# Fitting a helical minibinder to the bS18 acetyltransferase

The surface this binder covers on [ribosomal protein bS18]-alanine N-acetyltransferase is built mainly from β-strands, bordered by loops and a short stretch of helix. Aromatic and aliphatic side chains lie among polar ones on the strands, and both acidic and basic groups are within the binder's reach.

Target sequence: MSNTISSLTSADIDAAYCVECASHAFPWTRHTFVGNQGERYYNLKLESQGQLAAFAITQVVLDEATLFNIAVAPGFQRQGLGRQLLERLIDDLTARGVVTLWLEVRDSNRPAIALYQALGFNEVSLRRNYYPTADGREDARIMALPLG

The binder is a 93-residue minibinder with four helices.

Starting design: SRNEELVEKLRKHFEEFVRRINNGEGEEKELYEEMLDVMKEIMEEAGVDVDKAKPFFDLMDELINSEDEQKRGRSFIKAVRLPYYIARLIRQN

Co-folded model of the target and the binder:
């Protein structure tokens, strides 16, 4: 049984939103999640063992892309699926002529930051007090990956 | 060169914008509007048609004027990438 990466479509929304809610301490609202679909988006899902295991929500404007959200379902975590999905996204965006992939990441999310750095992302900027936490807010790191 | 002077001017203005945003200096919407105006002025000084970046400027206007807090929250990452795009346009001119 191999993993399958393909387009995230409207048929996938219920399953993907379940992954969103199970994977993030501060998930998007369903309204927001549904609103990040359509023409300017390049959204991917990863299926493993017949289940939706991960997704990535990416917006493309001109020759630049922004990864707004990526999640791996709790039962599928720590198996390299997030990296696998990111590598496919990077390959697809590169083939499409995108020259830079941008993302935001919680300052406290050290494993994600390390993964992004290993993939070649560089830290570009910082937005103070952007992400909610249980008792306040934390900074967002803005990172960019040159493609091509 | 003149183009590299304009790219440096762009970078300095953007760095000041980031500092003011992160320090809570003034009203955020006004800071975004000032930054966008300066970027358009620098493009004009470089002889670059502002319309080449119209999709980015239109998106920024939508985000900073939105009453939806989540959309407004996307303004920063979209703003950060804009000087990189403009610098490429200036250097190609």
């Amino acid at each position: 049984m191999s993993n399958t990466i393909s387009s995230l479509t409207s048929a996938d929304i219920d399953a993907a939103y379940c992954v969103e809610c199970a994977s993030h301490a501060f998930p998007w609202t369903r309204h927001t999640f549904v609103g990040n679909q359509g023409e300017r988006y390049y959204n991917l899902k990863l299926e493993s063992q017949g289940q939706l295991a991960a997704f990535a929500i990416t917006q493309v404007v001109l020759d630049e892309a922004t990864l707004f959200n990526i999640a791996v379902a709790p039962g599928f975590q720590r198996q390299g699926l997030g990296r696998q999905l990111l590598e496919r996204l990077i390959d697809d965006l590169t083939a499409r002529g995108v020259v830079t992939l941008w993302l935001e990441v919680r300052d406290s999310n050290r494993p994600a930051i390390a993964l992004y750095q290993a993939l070649g992302f560089n830290e570009v900027s910082l937005r103070r007090n952007y992400y909610p936490t249980a008792d306040g807010r934390e900074d967002a790191r803005i990172m960019a990956l040159p493609l091509g | 060169s003149r183009n590299e002077e304009l790219v440096e001017k762009l970078r300095k203005h953007f760095e000041e914008f980031v500092r003011r945003i992160n320090n809570g200096e003034g009203e955020e919407k006004e800071l975004y509007e000032e930054m966008l105006d300066v970027m358009k002025e620098i493009m004009e000084e470089a002889g670059v048609d502002v319309d080449k970046a119209k999709p980015f400027f239109d998106l920024m206007d939508e985000l900073i004027n939105s009453e939806d807090e989540q959309k407004r929250g996307r303004s920063f990452i979209k703003a950060v990438r804009l000087p990189y795009y403009i610098a490429r346009l200036i250097r190609q001119n």

Binder helix 4 lies across the target's strands, meeting Phe68, Trp102 and Ile142. Helices 1 and 2 approach the target's Leu126 to Arg128 segment, while helix 3 covers target Val61 and Leu62.

Each step edits the best binder so far, called the template, and is compared with it. All structures and changes in binding described here come from computation, and none has been observed in an experiment.

## Helix 4 and the neighbouring helix 3

Step 1, K71E+R74Q, ranks higher than the starting design. Both positions lie early in helix 4. Position 71 has no lasting contact with the target as either lysine or glutamate, and Gln74 does what Arg74 did, hydrogen bonding to target Asn36 and resting against target Phe68. The gains appear elsewhere: binder Glu62 forms a salt bridge with target Arg40, binder Gln70 bonds to the backbone of target Thr29, and binder Val80 reaches target Ile142. Reducing the positive charge may help the helix settle, but neither edit can be credited alone. Both enter the template.

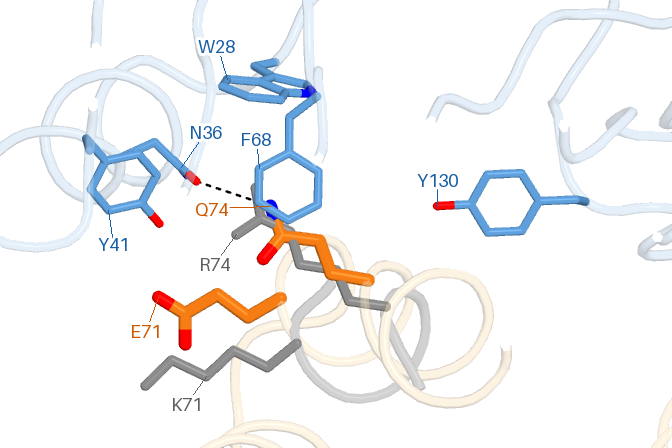
K71E+R74Q with target Trp28, Asn36, Tyr41, Phe68 and Tyr130, showing old side chains in gray, new ones in orange and target residues in blue. Dashes in these pictures mark polar contacts in a single prediction; the description keeps to bonds found in a majority of the models.

Step 2, E62Q+Y85M, ranks far lower. On helix 3, the uncharged Gln62 gives up the salt bridge to target Arg40. On helix 4, Tyr85 lay against target Leu62, whereas methionine only grazes that residue and target Glu64. A charge pair and an aromatic contact disappear together, so either or both could be responsible. The template keeps Glu62 and Tyr85.

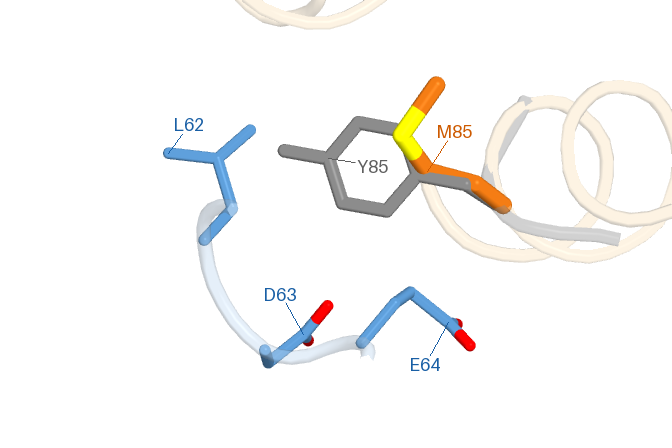
Y85M beside target Leu62, Asp63 and Glu64.

## The flanks at target Arg127 and Leu62

In step 3, I21V is predicted to impair binding. Ile21 of helix 1 leans on target Arg127, whose long hydrocarbon stem offers a surface for nonpolar packing. Valine keeps this contact, so the pattern of contacts does not explain the loss. Being one carbon smaller, it may simply fit less snugly. Ile21 stays.

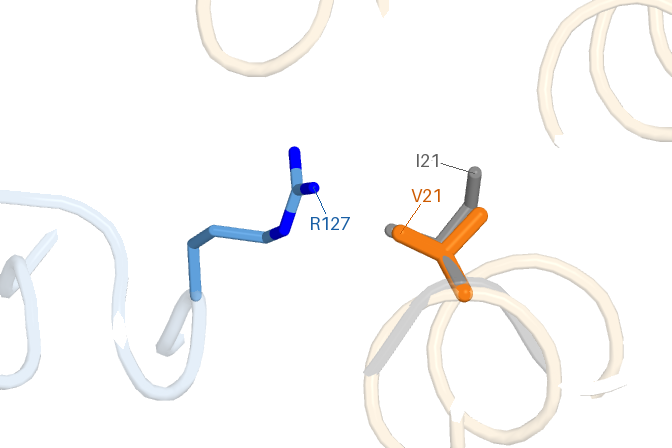
I21V next to target Arg127.

Step 4, K52V, is predicted to be neutral. This helix 3 position only brushes target Leu62, whether it holds lysine or valine. A hydrophobic side chain generally pays off when it is buried, and this one probably sits too far out. The edit is not carried forward.

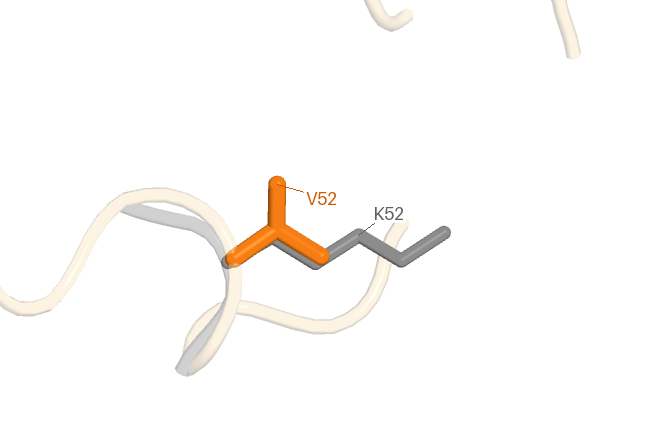
K52V, with no target residue near enough to be drawn.

With F76Y in step 5, the ranking hardly moves. Phe76 of helix 4 nestles against target Leu126, Arg127 and Ile142. Tyrosine preserves that packing and adds hydrogen bonds to target Ser125 and the Leu126 backbone, while binder Val80 loses touch with target Ile142. A hydroxyl must shed water to bond within an interface, which may be why the extra bonds bring no net gain. The template retains phenylalanine.

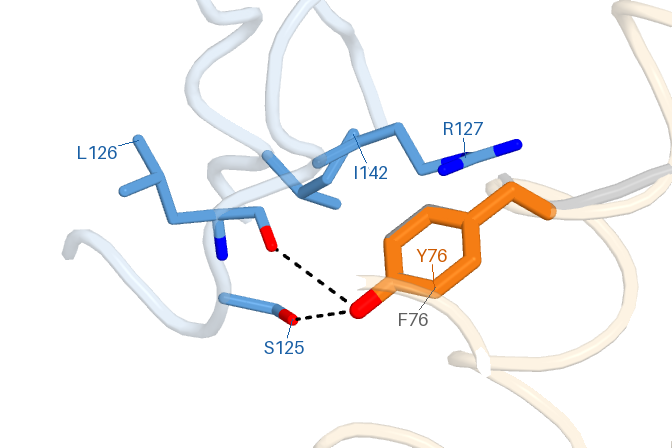
F76Y among target Ser125, Leu126, Arg127 and Ile142.

Step 6 makes I21W, and the modelled interface deteriorates sharply. Despite its size, tryptophan scarcely meets target Arg127, where isoleucine made steady contact. Binder Glu28 also loses its salt bridge to that arginine, and binder Phe76 and Val80 part from target Leu126 and Ser125, respectively. A new hydrogen bond from binder Gln70 to target Thr29 does not make up for this. The bulky ring seems to unsettle the whole flank, and the edit is dropped. Taken with the valine result, this suggests a space well matched to isoleucine.

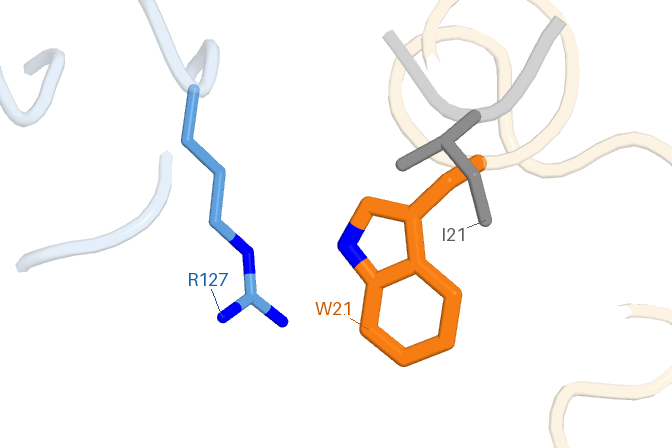
I21W alongside target Arg127.

## Polar contacts around the rim

Step 7, Q74L, ranks worse than the template. Leucine still lies against target Phe68, but its side chain cannot hydrogen bond to target Asn36. Arginine and glutamine both provide packing and a polar tip here, and the missing tip is the likely cost. Gln74 remains.

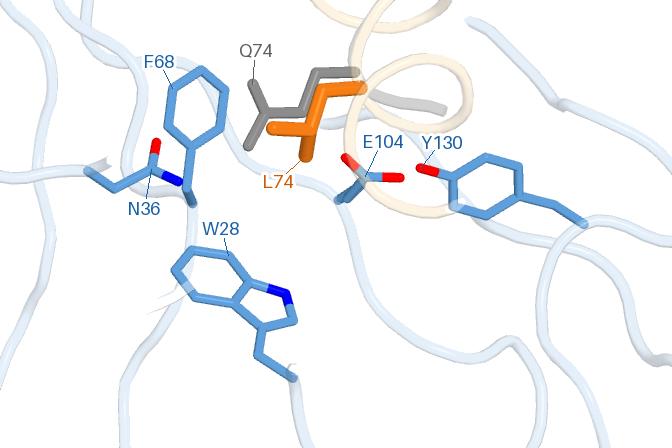
Q74L with target Trp28, Asn36, Phe68, Glu104 and Tyr130.

N23D, in step 8, leaves predicted binding about where it was. In the template, Asn23 of helix 1 makes only glancing contact with target Arg128, and aspartate turns this into a salt bridge. Charge pairs at an interface's edge compete with water and often add little, which may be the case here. The edit is not adopted.

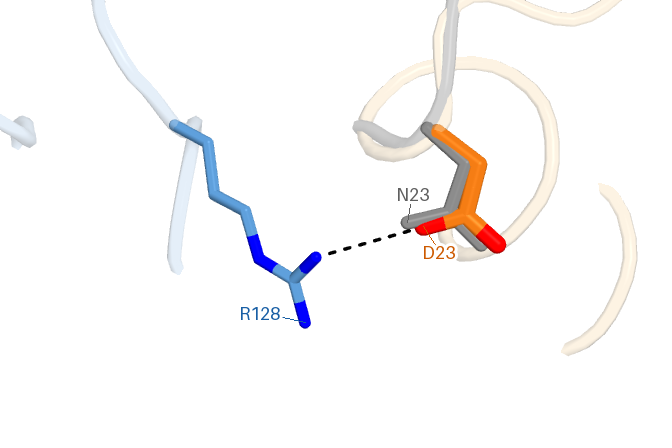
N23D beside target Arg128.

Step 9, N22D, is predicted to be deleterious. Asn22 of helix 1 hydrogen bonds to the backbone of target Leu126 and Arg128 and sits against Arg127 and Arg128. Aspartate keeps only the Arg128 packing. An asparagine amide can both donate and accept hydrogen bonds, whereas a carboxylate can only accept, which plausibly explains the broken backbone bonds. The effect spreads to helix 4, where Phe76 loses target Leu126 and Val80 loses target Ser125. The template is unchanged.

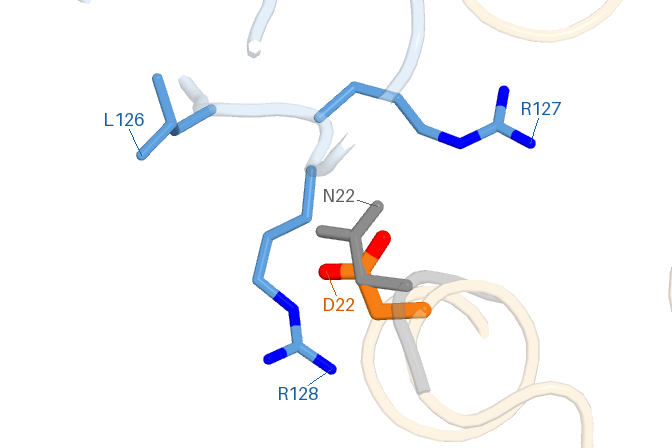
N22D against target Leu126, Arg127 and Arg128.

In step 10, R88L ranks lower. Arg88, late in helix 4, forms salt bridges with target Asp63 and Glu64. Leucine finds no stable partner there, and new packing between binder Arg81 and target Glu64 does not compensate. This acidic patch appears to suit a long, positively charged side chain, and Arg88 is retained.

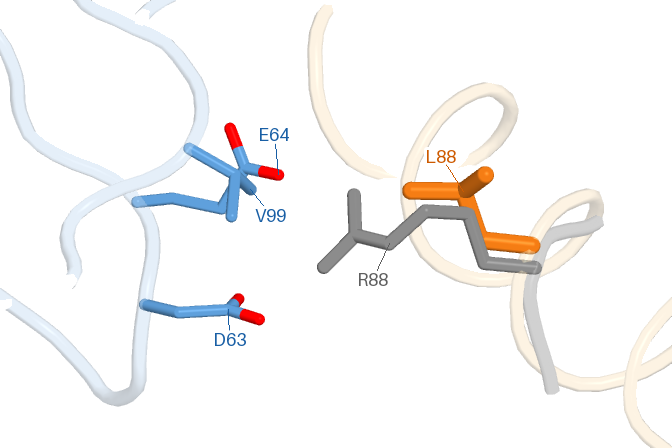
R88L near target Asp63, Glu64 and Val99.

Step 11, E28Q+K52L, ranks about level with the template. On helix 2, Glu28's salt bridge with target Arg127 dwindles to a marginal contact with glutamine. Leu52, like lysine and valine before it, only skims target Leu62. Unless the edits offset each other, this salt bridge contributes little, and its loss is unlikely to explain the large drop with I21W by itself. Neither edit is kept.

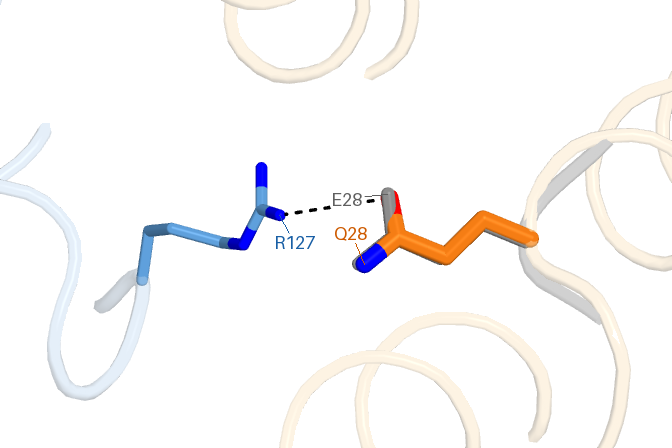
E28Q next to target Arg127.

## The target's strands and adjoining loops

Step 12, K78I, is predicted to improve binding. Lys78 of helix 4 hydrogen bonds to target Gln59 and lies against target Phe68, while isoleucine makes only light contact with these and with target Thr66. Its own contacts therefore do not explain the gain. Elsewhere, binder Asp68 meets target His31, binder Ile77 reaches target Phe68, and binder Arg81 bonds to the backbone of target Glu64, although binder Val80 loses target Ile142. One reading is that removing a partly buried charge lets the surrounding residues seat better. Ile78 joins the template.

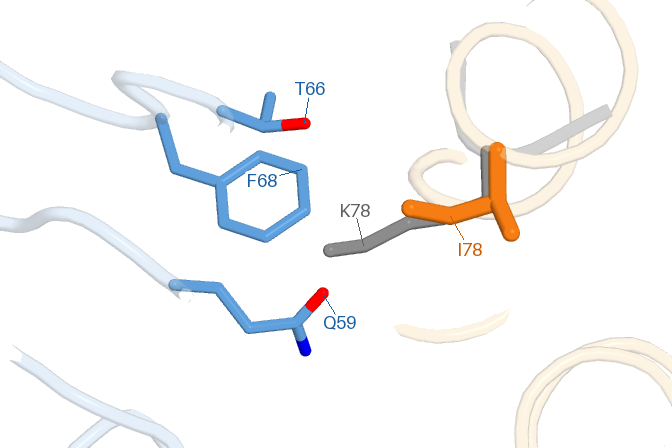
K78I with target Gln59, Thr66 and Phe68.

After G73A in step 13, the modelled interface is essentially as good as before. The backbone at this helix 4 position keeps its hydrogen bond to target Tyr130, and the new methyl group adds contact with the same residue. Alanine also generally suits a helix better than glycine. There is evidently room for it, but with no clear benefit the template keeps Gly73.

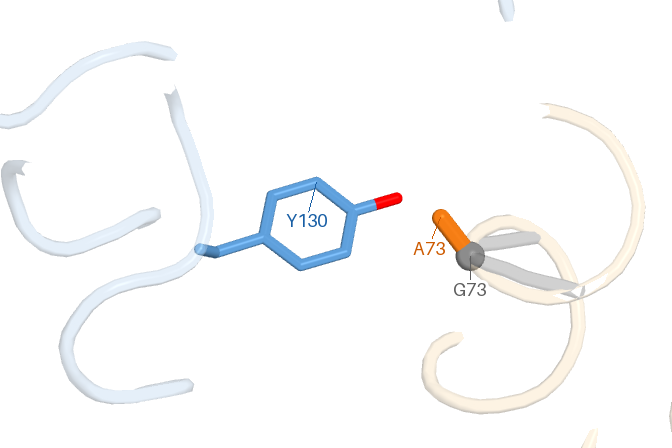
G73A beside target Tyr130.

Step 14, F76L, ranks worse. Leucine holds on to target Arg127 and Ile142 but misses Leu126. Binder Ile21 also separates from target Arg127, and binder Val80 from target Ser125. In return, the backbone of binder Gly73 bonds to target Arg127 and binder Ile78 settles against target Phe68, but this is not enough. A broad, flat ring probably supports this corner better than a smaller branched chain. The edit is discarded.

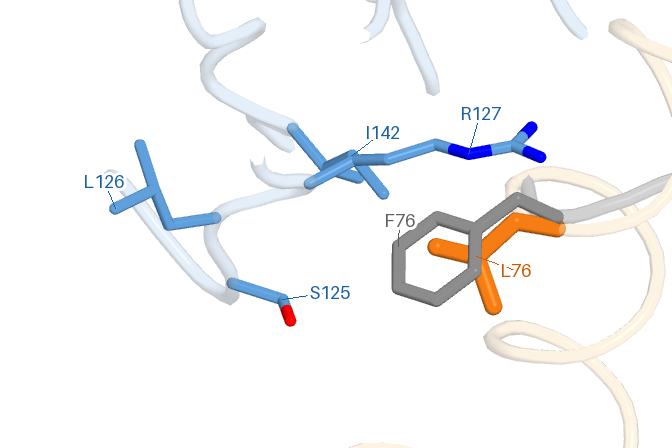
F76L among target Ser125, Leu126, Arg127 and Ile142.

In step 15, F76E is predicted to impair binding. Glutamate lies against target Arg127 and forms a salt bridge with it, but abandons target Leu126 and Ile142. Binder Val80 regains its own contact with that isoleucine. A complementary charge seems a poor exchange for nonpolar coverage: of the replacements tried here, only the aromatic tyrosine matches phenylalanine. Phe76 stays.

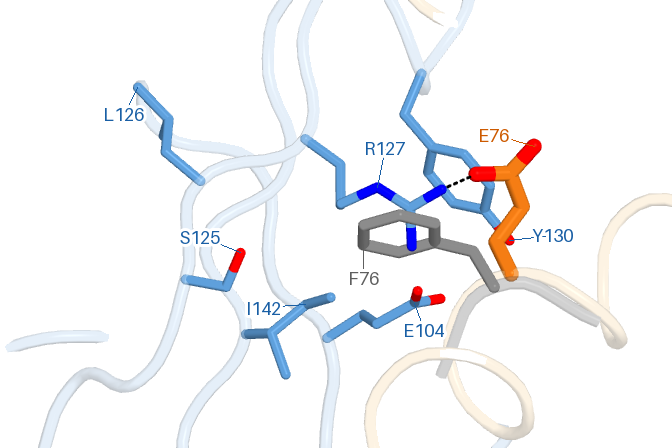
F76E with target Glu104, Ser125, Leu126, Arg127, Tyr130 and Ile142.

With P55Y in step 16, the modelled interface deteriorates. Proline and tyrosine both rest on target Leu62 from helix 3, so the contacts offer no explanation. Proline's compact ring or its constraint on the backbone may matter to the local shape. The template keeps Pro55.

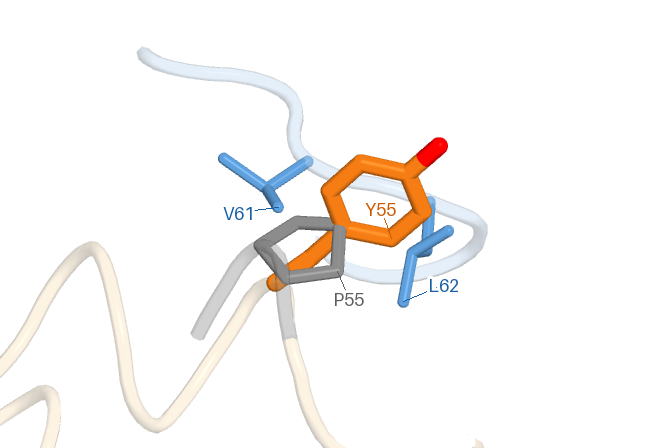
P55Y beside target Val61 and Leu62.

Step 17, R81V, ranks far higher. Arg81 of helix 4 lies against target Glu64 and Trp102, hydrogen bonding to the Glu64 backbone and to target Thr66. Valine forfeits the hydrogen bonds but keeps the packing. In addition, binder Ile78 now rests on target Phe68, and binder Tyr85 on target Glu64. Arginine is costly to strip of water and hold still, and its bonds may not have repaid that cost, whereas a compact nonpolar side chain could let the helix fit more closely. Val81 enters the template.

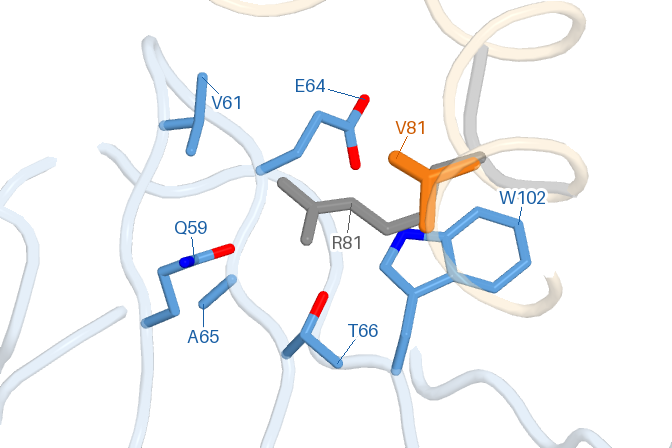
R81V with target Gln59, Val61, Glu64, Ala65, Thr66 and Trp102.

Step 18 applies N22D to this template and is predicted to be neutral. As in step 9, aspartate loses the backbone bonds to target Leu126 and Arg128 and the contact with Arg127, keeping only the Arg128 packing. Binder Phe76 again loses target Leu126, but this time binder Val80 stays against target Ser125. With Ile78 and Val81 present, helix 4 may be seated well enough to absorb the disturbance, an example of how an edit's effect can depend on its background. Asn22 is retained.

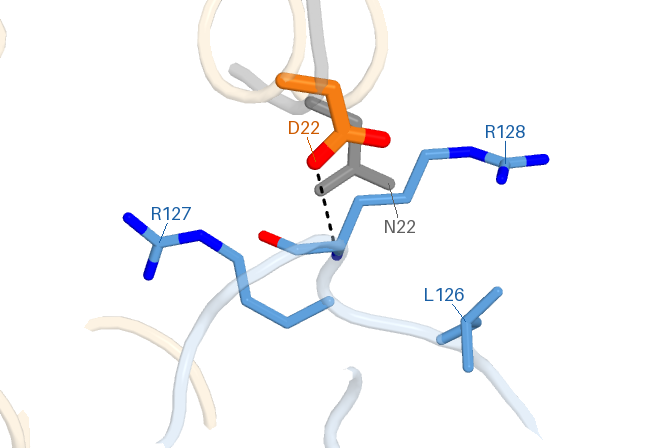
N22D alongside target Leu126, Arg127 and Arg128.

## The interface as a whole

The best design is the template produced by step 17, carrying K71E+R74Q+K78I+R81V. It ranks far better than the start, and its interface is predicted with confidence.

Final design: SRNEELVEKLRKHFEEFVRRINNGEGEEKELYEEMLDVMKEIMEEAGVDVDKAKPFFDLMDELINSEDEQERGQSFIIAVVLPYYIARLIRQN

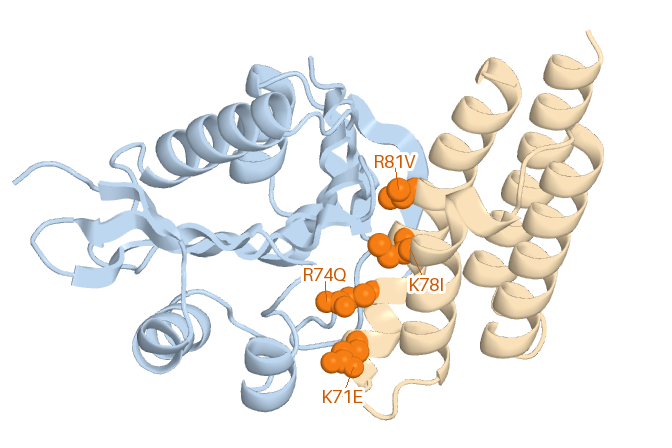
The whole final complex, with the target in pale blue, the binder in pale orange and the side chains that differ from the start as orange spheres.

The predictions favor a binder that lays a largely nonpolar face of helix 4 across the target's strands. Binder Ile77, Ile78, Val80, Val81 and Tyr84 together cover the region around target Phe68, Trp102 and Ile142. At positions 78 and 81, branched hydrophobic side chains are preferred to long basic ones, even at the price of hydrogen bonds. Positions 77, 80 and 84 are never edited, so their importance is inferred from contacts alone. Beside target Arg127, the preference is for an aromatic ring at binder position 76 and isoleucine at 21, while proline at 55 suits the contact with target Leu62.

Around this core, the predictions favor a hydrogen-bonding side chain at binder position 74 for target Asn36, and arginine at 88 for target Asp63 and Glu64. Asparagine is the safer choice at 22, although its advantage depends on the template. Binder Glu62 and Tyr85 are best kept, with the caveat that they are only tested together. Binder positions 23, 28, 52 and 73 appear to tolerate the edits tried.

The changes to avoid in the binder, by these predictions, are a smaller or much bulkier residue at 21, a nonaromatic one at 76, a large ring at 55, and leucine in place of the polar contacts at 74 and 88. An added hydrogen bond or salt bridge is not enough by itself to improve predicted binding, and should be weighed against the packing it may displace.